Biochemist: A tryptophan lies among glutamates and a methionine on one helix of our target, an Arm DNA-binding domain-containing protein from Pseudomonadota. The binder is a nanobody, and both chains are numbered sequentially.

Target: MLTNLALKALKPEPKPYKKSDGGGLFILVEANGSKLWRFTYRHKGKQKLLSGGRFPQVSLVEARAWREMMKHQLALGLDPSEERRKEAEATSVGEGSSFEDVAREWLEARMLS

Starting nanobody: QVQLQESGGGLVQAGGSLRLSCAASGRTYTLFSMGWFRQAPGKEREFVAAIKIYDDSTNYADSVKGRFTISRDNAKNTVYLQMNSLKPEDTAVYYCAASTRPNSDFRPNYWGQGTQVTVSS

Where do they meet?

Structural biologist: All structures and binding effects here are computed by a model, not measured. The nanobody's CDR3 reaches that tryptophan, the target's W66, while CDR1 and CDR2 lie along the helix around E62 and M69. In what follows, substituted residues are the binder's, and the partners they touch are the target's.

Biochemist: The first mutant combines L31→A, Y54→W, S104→D and Y110→D. What happens?

Structural biologist: Y54 rests against V61, E62 and A65, and S104 hydrogen-bonds to Q57 and E62. L31 grazes M69, and Y110 grazes E87 and T91. Predicted binding is far weaker, and the model cannot place the binder reliably. Both new aspartates may be repelled by nearby target glutamates, though no substitution is isolated.

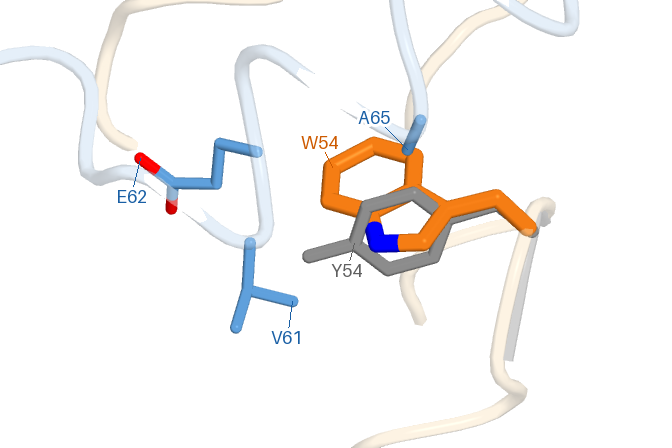
Y54→W laid onto the parent's pose near V61, E62 and A65, with the old side chain gray, the new one orange and target residues blue. The close-ups each come from a single predicted structure, whose polar contacts are dashed; the description keeps to bonds found in a majority of the models.

Biochemist: What about F32→G with K52→I?

Structural biologist: F32 lies against E62 and M69, and K52 forms a salt bridge with E62. Predicted binding is greatly improved, so this becomes the parent sequence. G32 and I52 make only glancing contacts, but the pose shifts: the binder's Y54 leaves E62 for E68 and M69, and its Y29 gains a backbone hydrogen bond to Q73. Removing one or both long side chains may let the loops settle differently.

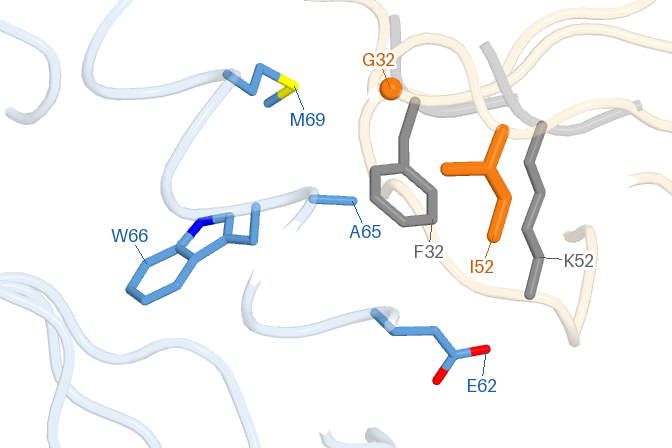
F32→G and K52→I near the target's E62, A65, W66 and M69.

Biochemist: And L31→V with G32→Y?

Structural biologist: Both old residues just brush M69. The calculation favors this mutant, and it is the new parent sequence. V31 still brushes M69, while Y32 covers A65, W66 and M69 and hydrogen-bonds to the E62 backbone. The ring probably supplies the gain by covering a hydrophobic patch that glycine leaves open.

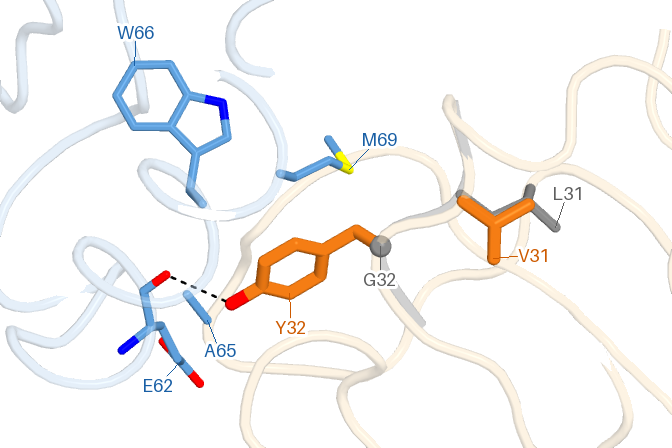
G32→Y and L31→V beside the target's E62, A65, W66 and M69.

Biochemist: How do R27→K and S104→N fare?

Structural biologist: R27 forms salt bridges with E83 and E87, and S104 pairs backbone to backbone with Q57. Predicted binding is weaker. The pose shifts, K27 only skims K86, and N104 makes a backbone hydrogen bond to E62 instead. Lysine keeps the charge but may not span those glutamates as arginine's broad tip does.

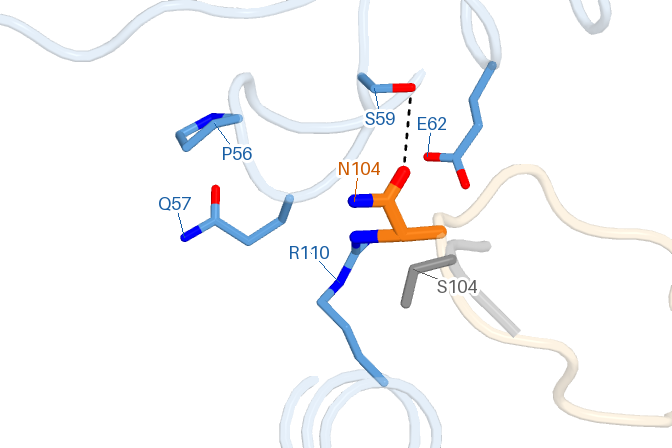
S104→N near the target's Q57, S59 and E62.

Biochemist: What of Y54→I with R101→K?

Structural biologist: Y54 now lies across A65, E68, M69 and H72, hydrogen-bonding to the histidine, while R101 has no lasting partner. By the model, the mutant is much less likely to bind, and no dependable pose emerges. I suspect position 54, since isoleucine lacks tyrosine's reach and hydroxyl.

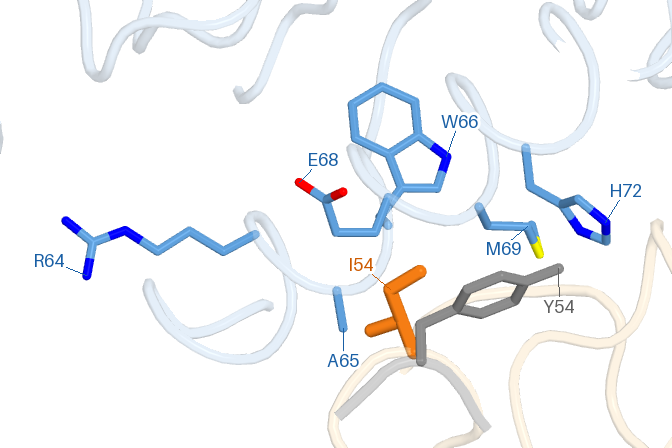
Y54→I laid onto the parent's pose near the target's A65, E68, M69 and H72.

Biochemist: Take Y32→F, S57→G, N103→G and R107→S together.

Structural biologist: Y32 covers the W66 patch and bonds to the E62 backbone. N103 lightly touches Q57, V58 and E62, and the binder's S57 and R107 make no persistent contact. Predicted binding is stronger, and all four carry forward into the parent sequence. F32 covers the same patch, suggesting the hydroxyl is dispensable, and G103 makes a backbone hydrogen bond to E62. Glycine may ease that approach, but the credit cannot be divided.

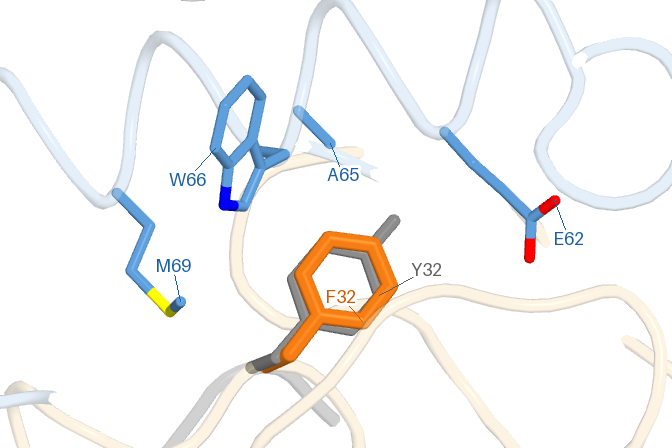
Y32→F against the target's E62, A65, W66 and M69.

Biochemist: What do Y29→R and I52→F do?

Structural biologist: Y29 nestles among Q73, L76, L78 and E83, hydrogen-bonding to Q73 through its backbone and also to E83. I52 grazes E62 and A65. The pair is strongly disfavored by the calculation, with no trustworthy pose. Arginine may suit the leucines poorly, or F52 may crowd the helix.

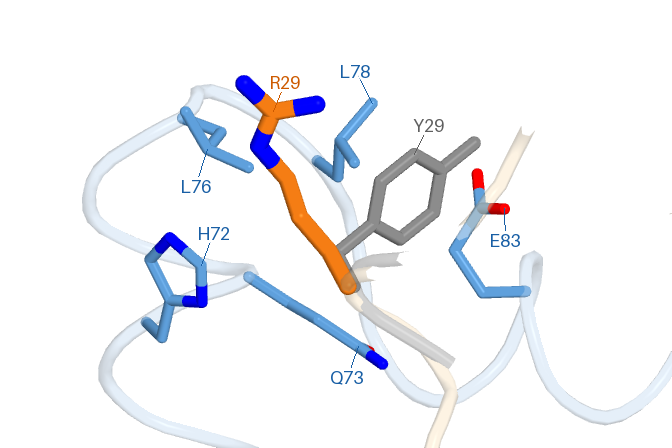
Y29→R laid onto the parent's pose near the target's Q73, L76, L78 and E83.

Biochemist: And Y54→G with Y110→F?

Structural biologist: Y54 spans the helix from A65 to H72, and Y110 leans on E87 and hydrogen-bonds to it. Predicted binding is sharply reduced. G54 loses contact, F110 moves to T91, and the binder's R27 loses its bridge to E87. Stripping the ring from position 54 is probably the larger cost.

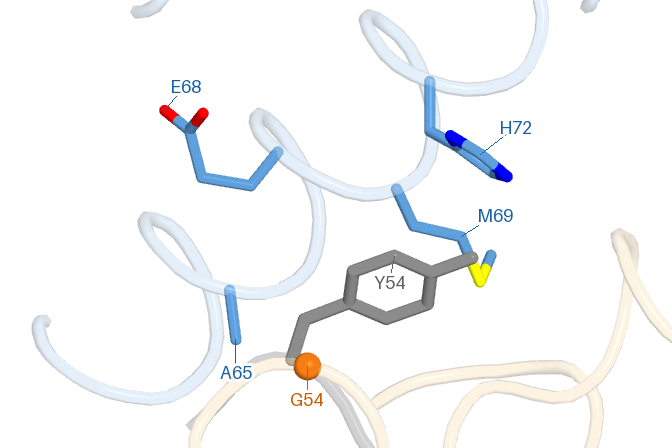
Y54→G beside the target's A65, E68, M69 and H72.

Biochemist: Suppose the substitutions are Y29→Q and Y54→T.

Structural biologist: Those tyrosines cover the L76 and L78 patch and the stretch from A65 to H72, respectively. The change is expected to hurt badly. Q29 keeps the hydrogen bonds to Q73 and E83 but loses L76, and T54 bonds to the A65 backbone but misses H72. Polar contacts apparently cannot replace the rings' broad surfaces.

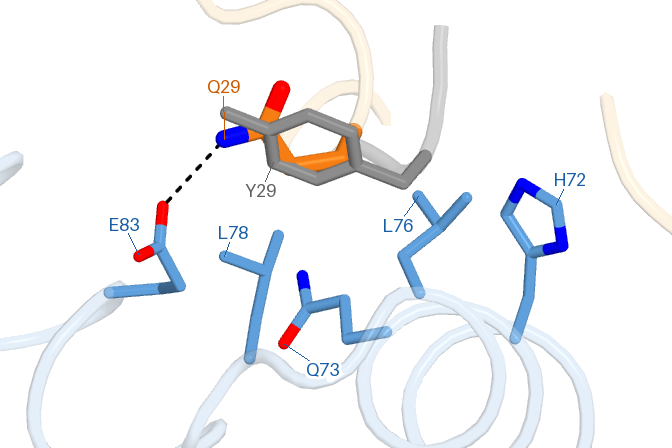
Y29→Q near the target's Q73, L76, L78 and E83.

Biochemist: How about Y29→I, V31→I, P102→L and Y110→L?

Structural biologist: Y29 sits against the leucines, V31 skims M69, P102 rests on V58 and W66, and Y110 bonds to E87. Predicted binding is much weaker, and the binder's placement is uncertain. The new side chains are all hydrophobic, but they may lack the necessary shapes, and they cannot hydrogen-bond to E83 or E87.

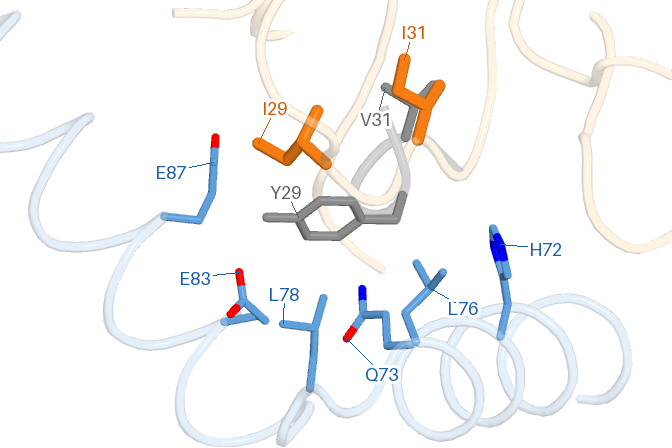
Y29→I and V31→I laid onto the parent's pose near the target's Q73, L76, L78 and E83.

Biochemist: What comes of F32→E with G103→S?

Structural biologist: F32 covers A65, W66 and M69 alongside E62, where the G103 backbone also bonds. The model rates binding as far less likely and settles on no reliable pose. A carboxylate on a hydrophobic patch beside a target glutamate is the probable cause, though serine may contribute.

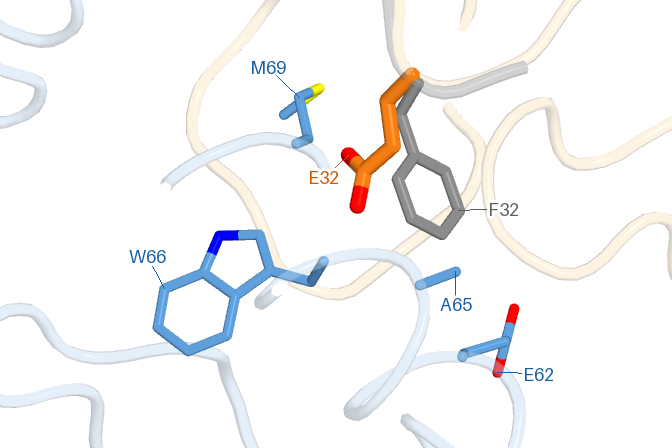
F32→E laid onto the parent's pose near the target's E62, A65, W66 and M69.

Biochemist: And Y54→I paired with T100→S?

Structural biologist: Y54 reaches along the helix to H72, and T100 sits against E87. Predicted binding is greatly reduced. S100 hydrogen-bonds to E87, but I54 keeps only A65 and E68, and the binder's R27 again loses E87. Both mutants with I54 fare badly, which points to the lost reach toward M69 and H72.

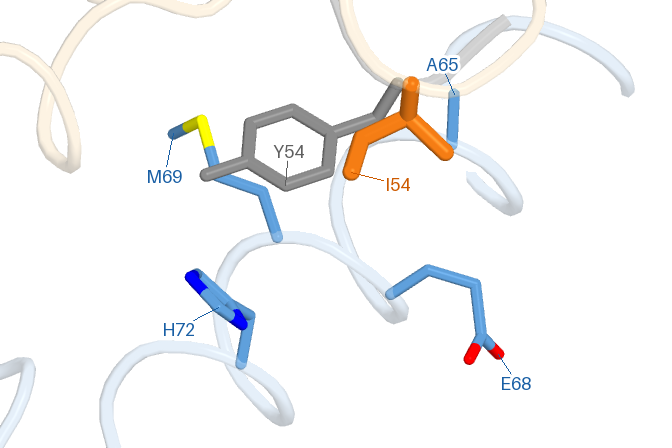
Y54→I beside the target's A65, E68, M69 and H72.

Biochemist: What about V31→L with I52→K, both starting residues?

Structural biologist: V31 only brushes M69, and I52 brushes E62 and A65. The calculation heavily disfavors the pair. K52 regains its salt bridge with E62, but L31 has no stable contact, and the binder's Y29 loses its Q73 hydrogen bond and its snug fit against L76 and E83. The bridge may hold the nanobody in a position that suits CDR1 poorly.

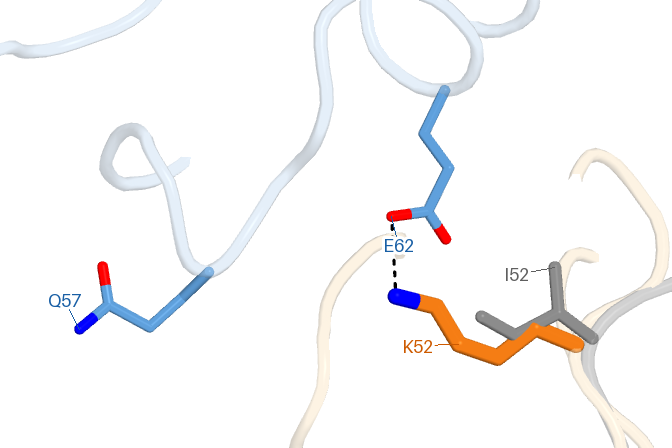
I52→K near the target's Q57 and E62, with the old binder laid onto the new pose.

Biochemist: How does the model treat Y29→N with Y110→L?

Structural biologist: Y29 contacts Q73, E83 and both leucines, while Y110 bonds to E87. Predicted binding is weaker. N29 preserves the hydrogen bonds but leaves the leucines uncovered, and L110 loses touch with the target. Either loss of aromatic surface could be responsible.

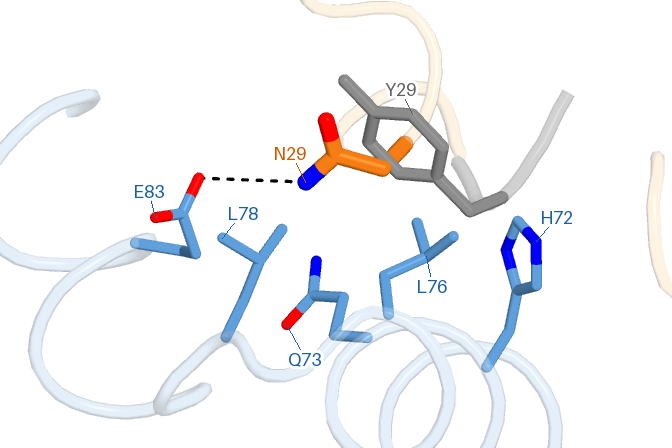
Y29→N near the target's Q73, L76, L78 and E83.

Biochemist: And V31→L with G103→N?

Structural biologist: V31 grazes M69, and G103 has its backbone bond to E62. Predicted binding is essentially unchanged, so the parent sequence stays. L31 grazes M69 too, and N103 loses the bond, while the binder's S104 gains one to the Q57 backbone, perhaps compensating. Since L31 is tolerated here, K52 is the likelier culprit in the earlier pairing.

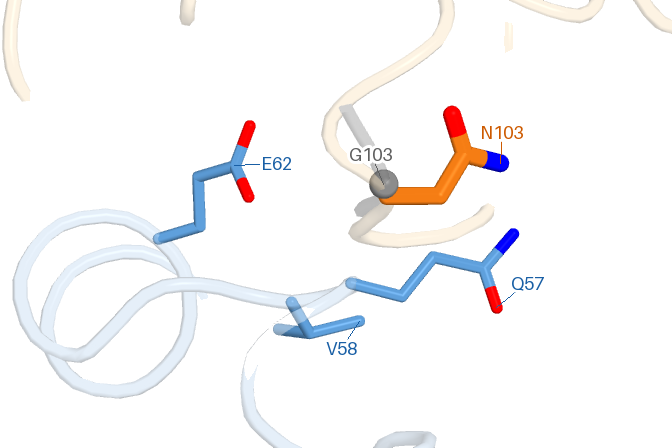
G103→N near the target's Q57, V58 and E62.

Biochemist: What happens with T30→N and Y110→H?

Structural biologist: T30 lightly touches M69, Q73 and E87, and Y110 lies against E87 with a hydrogen bond. The model finds the mutant about as likely to bind, and the parent sequence is kept. H110 preserves both interactions and N30 bonds to Q73, but the binder's R27 loses its salt bridges and its Y29 the bond to E83. Gains and losses may cancel.

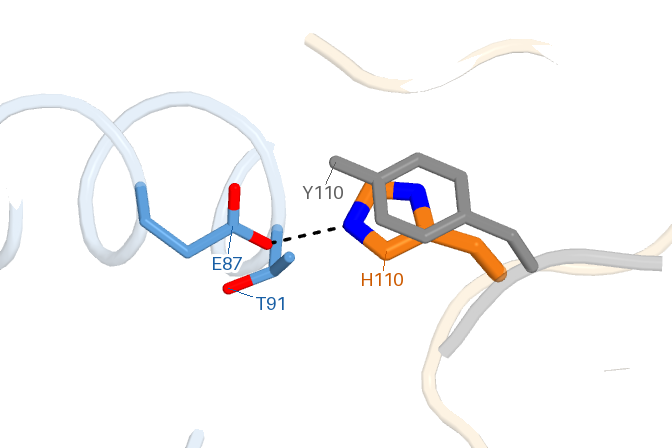
Y110→H near the target's E87 and T91.

Biochemist: Consider F32→V, D55→W, T100→K and P102→I.

Structural biologist: F32 covers the W66 patch, D55 skims V61 and A65, T100 meets E87, and P102 rests on V58 and W66. Together they are expected to hurt considerably. W55 spreads over the helix, K100 forms a salt bridge with E87, and I102 adds G52. However, V32 retains only M69, and the binder's Y110 loses E87. Added contacts apparently fail to offset those losses, or a loop loosened without proline.

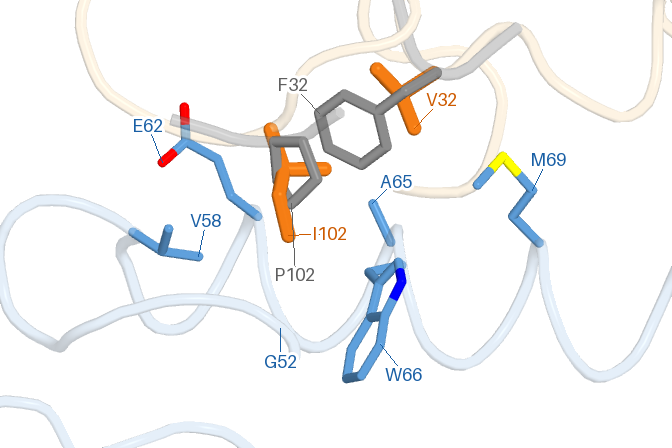
P102→I and F32→V near the target's G52, V58, W66 and M69.

Biochemist: And R27→K, Y29→F, F32→H and Y54→F?

Structural biologist: R27 bridges E83 and E87, Y29 and Y54 hydrogen-bond to E83 and H72, and F32 covers W66 and M69. Predicted binding is far weaker, with no credible pose. Each substitution looks conservative, but together they remove both hydroxyls, change the charged tip and make a central ring polar. Which matters most is unresolved.

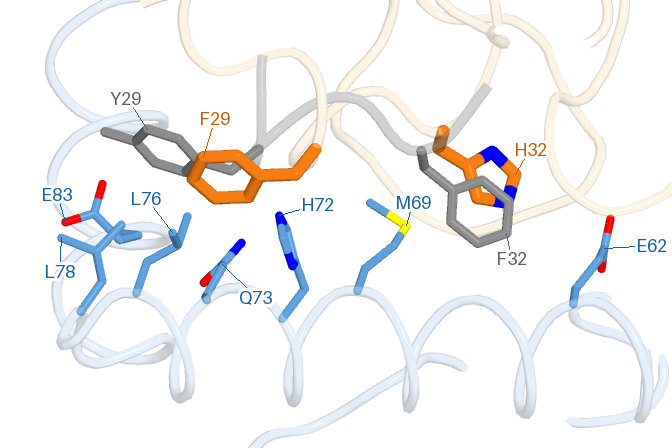
Y29→F and F32→H laid onto the parent's pose near the target's E62, M69, L78 and E83.

Biochemist: Which design comes out best?

Structural biologist: The parent sequence from the sixth mutant. It differs from the start by L31→V, K52→I, S57→G, N103→G and R107→S, with phenylalanine back at position 32. Its predicted binding is far stronger than the start's, and its interface is modelled with confidence.

Final nanobody: QVQLQESGGGLVQAGGSLRLSCAASGRTYTVFSMGWFRQAPGKEREFVAAIIIYDDGTNYADSVKGRFTISRDNAKNTVYLQMNSLKPEDTAVYYCAASTRPGSDFSPNYWGQGTQVTVSS

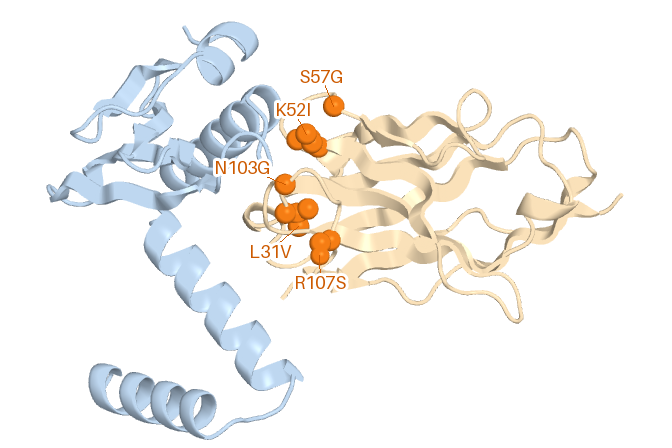
The final complex, with the target pale blue, the binder pale orange and side chains that differ from the start as orange spheres.

Biochemist: So what does this target want from a binder?

Structural biologist: The predictions favor aromatic rings along its helical face: phenylalanine or tyrosine at binder position 32 over A65, W66 and M69, tyrosine at 54 reaching H72, and tyrosine at 29 against L76, L78 and E83. At the acidic edge, they favor arginine at 27 and a hydrogen-bonding ring at 110, tyrosine or perhaps histidine. In CDR3, the favored design keeps P102 against V58 and W66, with backbone bonds from G103 to E62 and from S104 to Q57.

They disfavor mutants that put small or aliphatic side chains at 29 or 54, add acids near the target's glutamates, or restore lysine at 52 in place of isoleucine, despite its salt bridge. Because the substitutions come in groups, these preferences for individual positions remain inferences.